Researcher: The target is an LSM domain protein, with the sequence MTYDEVKRFLHKKIIVTDIDGNRIKGIFTNTVSEYDTSSGKEEIELDAGKVFYGIPLDEIKDIIEIK

The starting nanobody, numbered sequentially along its chain, is QVQLQESGGGLVAAGGSLRLSCAASGNLSRFRFVGWYRQAPGKERELVASISIGGTIVYADSVKGRFTISRDNAKNTVYLAMASLKPEDTAVYYCAAILRDKHVVPLYDEGAYDYWGQGTQVTVSS

Co-folded model of the target and the binder:
């Protein structure tokens, strides 16, 4: 996905489906620019409670807002 | 390699305030998370507060509303402002960091942290 496609989900509870079909539930808390990631790609930060995820945008297949 | 150096600990009366500093030996942008753990006598280390490279902030429930984590990227320093201190806050406070190449971050697992400071003592007298 692109930044323009994901930005409307910022601060929402979401389910991310990655390109491998994994589904990750959490709160979309921030974006990270490509200059600040080890991947060299823009990422989202996802707060799943005990675990936090940094997910590159090009590894995101789909996002569904919960509630 | 990477060094984290804490400062600002000390003795303070209950209800008082302290500000801890954690100076990193390099750019903070190398860390996915930088934050603070504490260990009271006879207890396990516990997460106090952490801030992500993207600016996401996490607090332990026991410190919410009293402690504030912040960072100054120009100084490569992370701060913990502690207000309304209680005797229960007495502990050694450790700065700890997780490298930015980690995409899955178990924040509450001290084994996930790549670098630790030596600790600074905070003692809150009743």
């Amino acid at each position: 996905m692109t930044y323009d496609e994901v930005k409307r989900f910022l601060h929402k509870k979401i389910i991310v489906t990655d390109i491998d079909g994994n589904r990750i539930k959490g709160i979309f808390t921030n974006t990270v620019s490509e200059y600040d990631t080890s991947s060299g790609k823009e990422e989202i930060e996802l707060d799943a409670g005990k675990v936090f995820y940094g997910i590159p945008l090009d590894e995101i297949k789909d996002i569904i807002e919960i509630k | 390699q990477v060094q984290l150096q804490e400062s600002g600990g000390g003795l303070v009366a209950a209800g008082g305030s302290l500000r801890l500093s954690c100076a990193a030996s390099g750019n903070l942008s190398r860390f996915r998370f930088v934050g603070w753990y504490r260990q009271a006598p006879g207890k396990e280390r516990e997460l106090v507060a952490s801030i992500s490279i993207g600016g996401t902030i996490v607090y332990a429930d026991s410190v919410k509303g009293r402690f504030t984590i912040s960072r100054d990227n120009a100084k490569n320093t992370v701060y913990l402002a502690m207000a309304s201190l209680k005797p229960e806050d007495t502990a050694v406070y450790y700065c700890a960091a997780i490298l930015r190449d980690k995409h899955v971050v178990p924040l509450y697992d001290e084994g996930a942290y790549d670098y630790w400071g030596q600790g600074t003592q905070v003692t809150v007298s009743s």

Modeller: All structures and binding effects here are computed predictions, and none has been measured.

Researcher: The first variant is S52E in the binder's CDR2, where Ser52 hydrogen-bonds to the target's Glu45. What happens?

Modeller: It gives a large predicted loss, and no reliable bound arrangement emerges. Glutamate is probably too long for the space, and it would also bring like charges together.

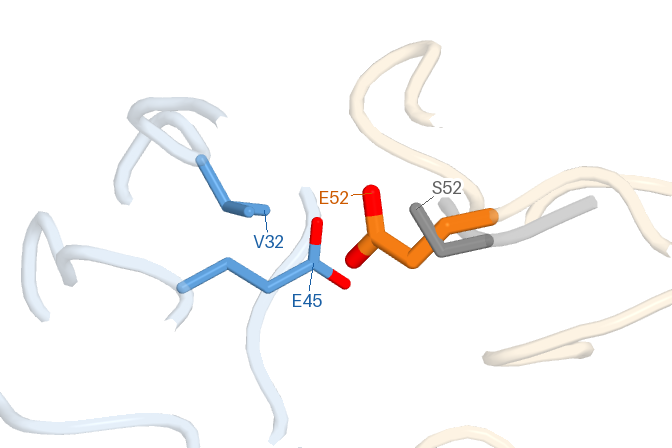
S52E near the target's Val32 and Glu45, with the old side chain gray, the new one orange and target residues blue. Only one of the repeated predictions is pictured each time, with dashes for its possible hydrogen bonds; the text goes by what most predictions agree on, which may be fewer bonds.

Researcher: What about G55P? This CDR2 glycine only grazes the target's Asn30 and Glu45.

Modeller: Predicted binding is essentially unchanged, so the starting design remains the current lead. Pro55 gains a backbone hydrogen bond to Asn30, and the binder's Arg32 now meets the target's Phe52, without evident benefit.

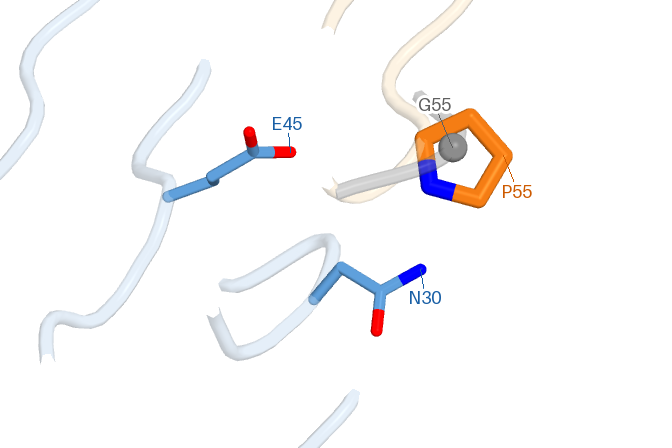
G55P with the target's Asn30 and Glu45.

Researcher: In CDR1, R32N replaces an arginine that forms a salt bridge with the target's Glu43.

Modeller: That is expected to reduce affinity. Asn32 finds no lasting partner, and CDR2 loses contacts with the target's Thr29, Val32 and Glu45. A short, neutral side chain presumably cannot replace arginine's reach and charge.

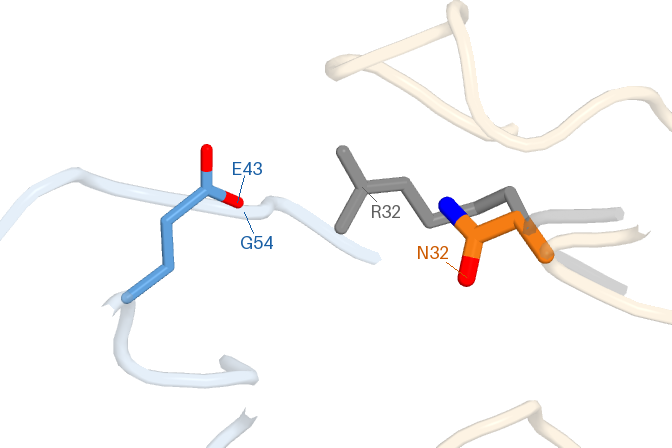
R32N with the target's Glu43 and Gly54.

Researcher: How does S52K fare, putting a positive charge where serine bonds to the target's Glu45?

Modeller: It is predicted to diminish binding sharply, again with no credible pose. Since either charge is unfavorable, the likelier problem is size, or losing serine's short-range hydrogen bond.

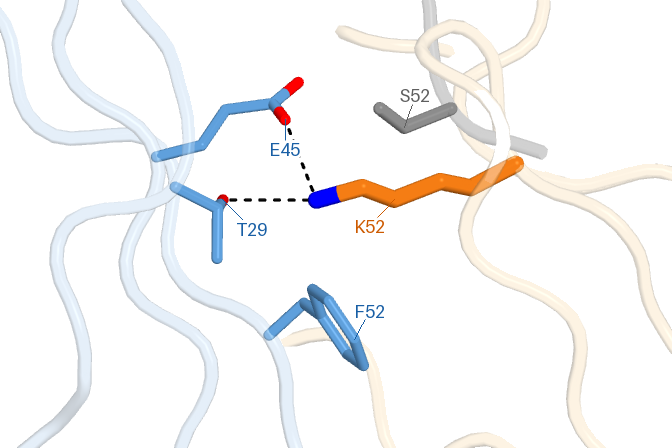
S52K with the target's Thr29, Glu45 and Phe52.

Researcher: Next is T56H in CDR2. Thr56 hydrogen-bonds to the target's Thr29, Asn30 and Glu45, and rests against Thr29 and Phe52.

Modeller: The result is a predicted loss. His56 keeps that packing and bonds to the target's Asp47, but the original hydrogen bonds go, as does one between the binder's His103 and the target's Glu43. The ring apparently cannot stand in for threonine's well-placed hydroxyl.

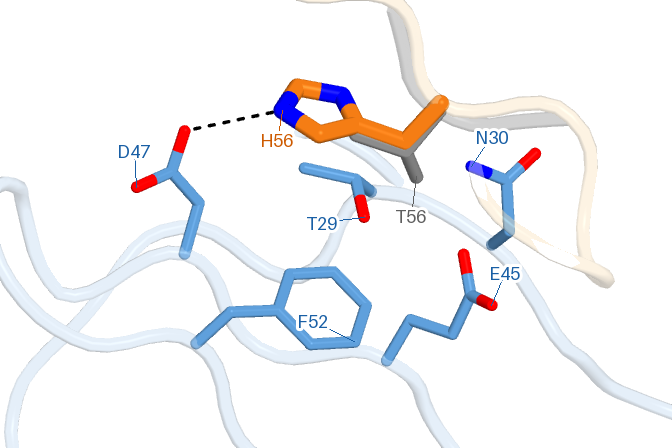
T56H with the target's Thr29, Asn30, Glu45, Asp47 and Phe52.

Researcher: And G54P? The backbone of this CDR2 glycine hydrogen-bonds to the target's Asn30 and Glu45.

Modeller: This brings a large predicted gain and becomes the current lead. Pro54 keeps the Asn30 bond and nestles against the target's Asn30 and Val32. The added surface, and perhaps a stiffer loop, seem to outweigh losing the Glu45 bond and some contacts made by the binder's Thr56 and Arg100.

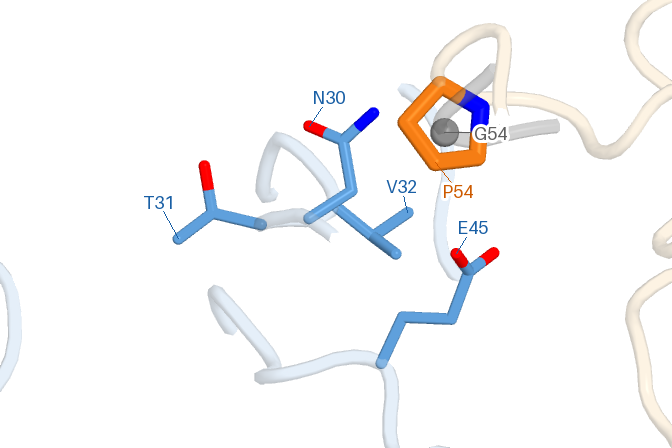
G54P with the target's Asn30, Thr31, Val32 and Glu45.

Researcher: On that background, V58M changes a CDR2 valine lying against the target's Phe52.

Modeller: Affinity is expected to fall. Met58 touches the same ring, so the contacts do not explain the drop, though a flexible chain may cost more to hold still.

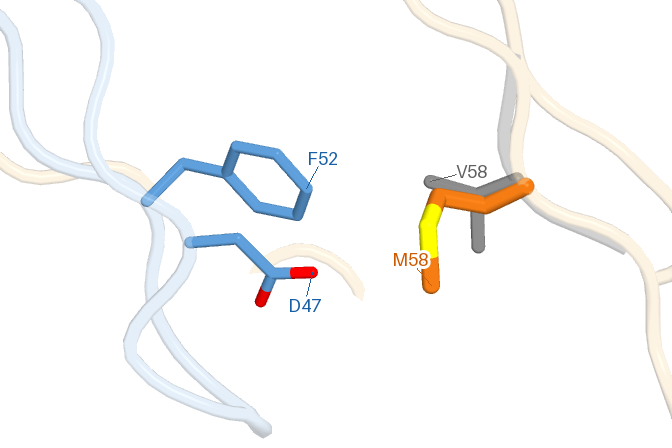
V58M with the target's Asp47 and Phe52.

Researcher: What of L107M in CDR3? Leu107 also leans on the target's Phe52, and shares a backbone hydrogen bond with the target's Lys50.

Modeller: It is predicted to diminish binding. Met107 still reaches Phe52, but the backbone bond disappears. Branched leucine may hold this stretch of loop in place better.

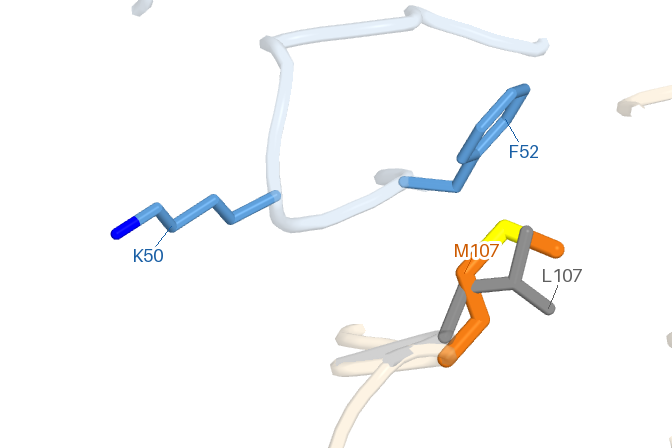
L107M with the target's Lys50 and Phe52.

Researcher: With S52H, a ring replaces the serine bonded to the target's Glu45.

Modeller: The predicted loss is large, and the binder finds no dependable placement. Acidic, basic and aromatic replacements behave alike, suggesting that only a small side chain fits here.

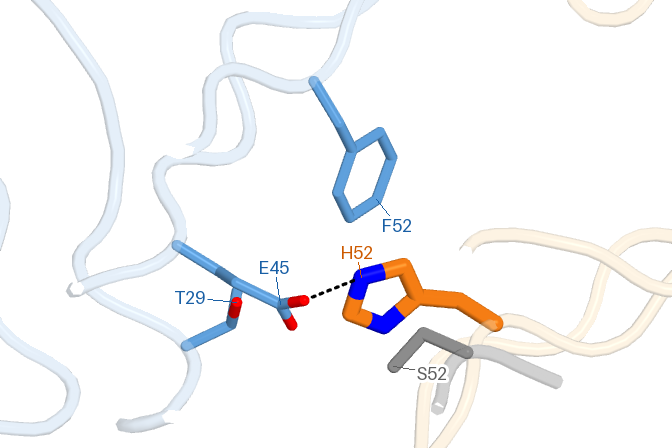
S52H with the target's Thr29, Glu45 and Phe52.

Researcher: Now V105F in CDR3. Val105 pairs its backbone with the target's Phe52 and touches that residue's side chain.

Modeller: This is expected to enhance affinity, and it joins G54P in the current lead. Phe105 keeps both interactions, while the binder's Arg32 now meets the target's Val32 and its Thr56 regains the target's Phe52. The larger aromatic side chain probably seats the interface more snugly.

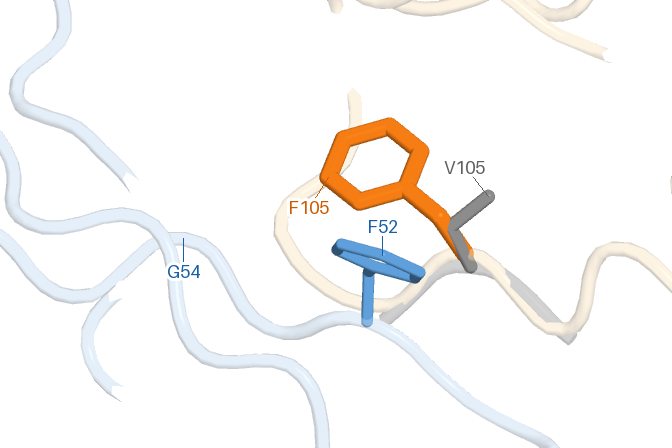
V105F with the target's Phe52 and Gly54.

Researcher: F33L alters a CDR1 phenylalanine that also sits against the target's Phe52. What follows?

Modeller: A large predicted loss. Leu33 keeps no stable hold on the target. The binder's Arg32 leaves the target's Val32, and its His103 loses the bond to Glu43. Leucine likely lacks the reach and flat face needed here.

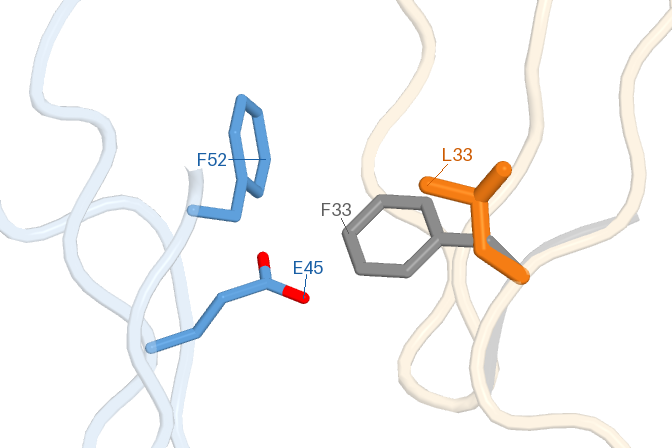
F33L with the target's Glu45 and Phe52.

Researcher: What does H103R do in CDR3? His103 hydrogen-bonds to the target's Glu43 and to the backbone of the target's Gly54.

Modeller: It is predicted to boost binding and is carried into the current lead. Arg103 gives up Glu43 but keeps the backbone pairing with Gly54, lies along the target's Pro56 and forms a salt bridge with the target's Glu59. Its length and charge seem to bring that helix residue within reach.

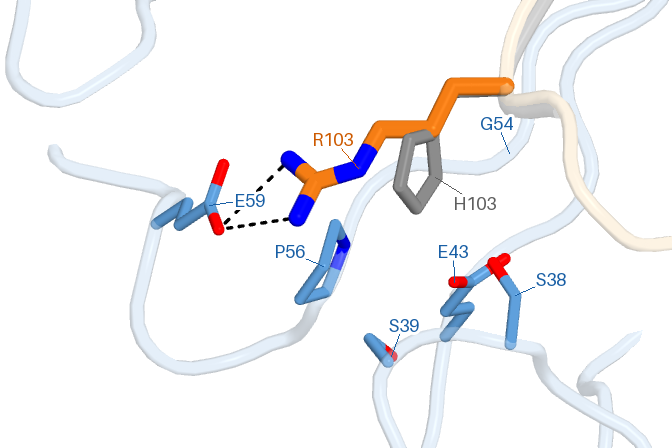
H103R with the target's Glu43, Gly54, Pro56 and Glu59.

Researcher: I53L swaps a CDR2 isoleucine that contacts the target's Asp36.

Modeller: There is no appreciable predicted change, so isoleucine stays. Leu53 makes the same contact, suggesting that the exact branching matters little.

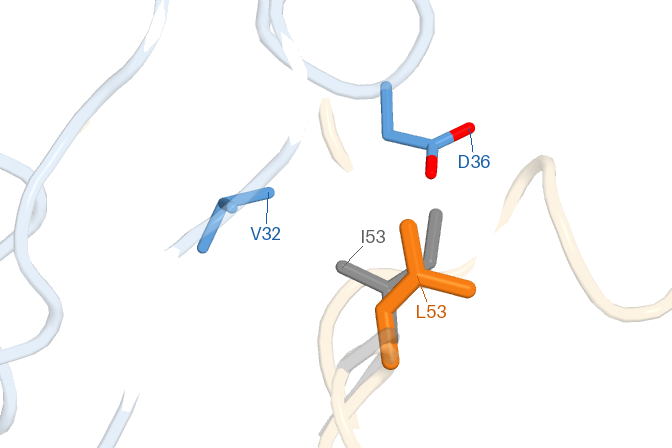
I53L with the target's Val32 and Asp36.

Researcher: F105V restores valine where phenylalanine has both backbone and side-chain contact with the target's Phe52.

Modeller: The reversal is expected to reduce affinity. Val105 keeps those interactions, but the binder's Arg32 and Thr56 lose their packing against the target's Val32 and Phe52, respectively. This supports the idea that the ring helps other residues settle.

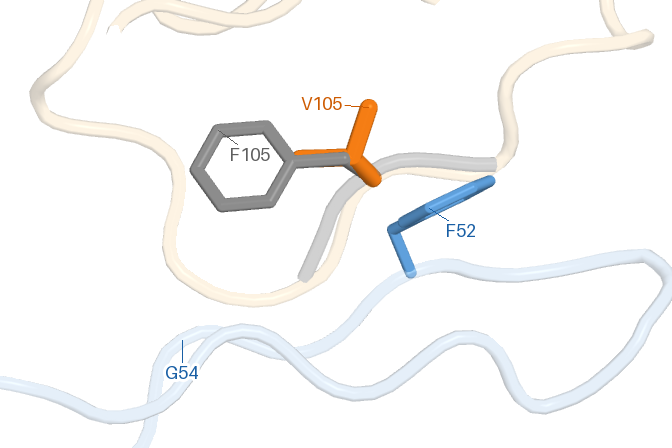
F105V with the target's Phe52 and Gly54.

Researcher: And T56L? In the current lead, Thr56 hydrogen-bonds to the target's Asn30 and Glu45 and touches Thr29 and Phe52.

Modeller: Predicted binding falls steeply. Leu56 presses against Thr29, Glu45 and Phe52, but its side chain cannot hydrogen-bond, and a new salt bridge from the binder's Arg32 to Glu45 does not compensate. As with histidine, packing seems a poor substitute for the hydroxyl.

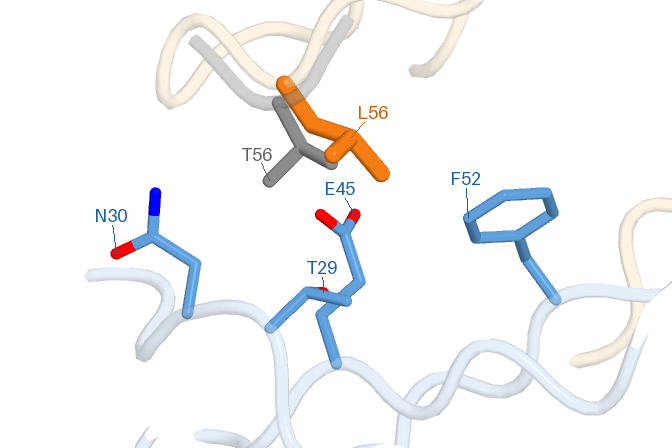
T56L with the target's Thr29, Asn30, Glu45 and Phe52.

Researcher: P54G returns glycine in place of the proline that bonds to the target's Asn30 and rests against Asn30 and Val32.

Modeller: That gives a predicted loss. The backbone bond survives, but the packing vanishes, and the binder's Arg32 also parts from the target's Val32. Proline's contribution therefore seems to come from its ring.

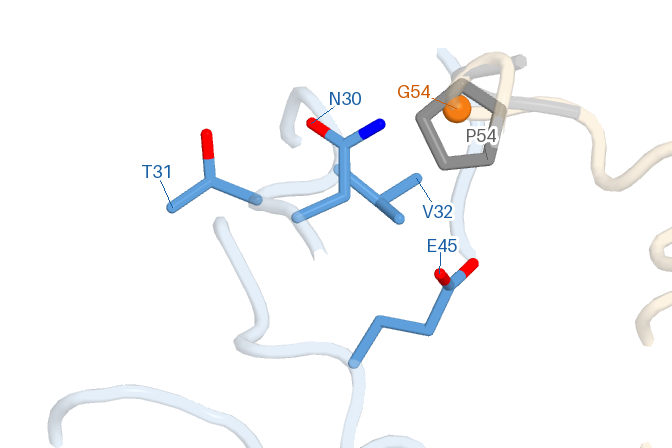
P54G with the target's Asn30, Thr31, Val32 and Glu45.

Researcher: Which design comes out best overall?

Modeller: G54P+H103R+V105F, with a large predicted gain over the start and a confidently modelled interface. Its sequence is QVQLQESGGGLVAAGGSLRLSCAASGNLSRFRFVGWYRQAPGKERELVASISIPGTIVYADSVKGRFTISRDNAKNTVYLAMASLKPEDTAVYYCAAILRDKRVFPLYDEGAYDYWGQGTQVTVSS

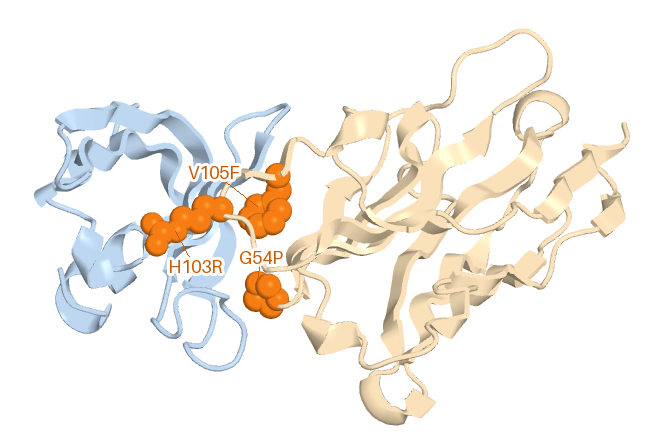
The final complex, with the target pale blue, the binder pale orange and the side chains changed from the start as orange spheres.

Researcher: So what does this target want from a binder?

Modeller: The predictions favor a hydrophobic cluster around the target's Phe52, with phenylalanine at binder positions 33 and 105 and branched side chains at Val58 and Leu107. CDR3 also pairs its backbone with the target strand at Phe52 and Gly54.

The polar patch around the target's Asn30 and Glu45 suits the small hydroxyl side chains of the binder's Ser52 and Thr56, with Pro54 fitting against the target's Asn30 and Val32. The binder's Arg32 and Arg103 supply long, positive side chains for the target's Glu43 and Glu59.

The changes to avoid, by these predictions, are chiefly bulkier residues at binder positions 52 and 56 and loss of the ring at 33. Methionine at 58 or 107 and a short, neutral residue at 32 are also disfavored, while leucine at 53 and proline at 55 appear tolerated but offer no clear advantage.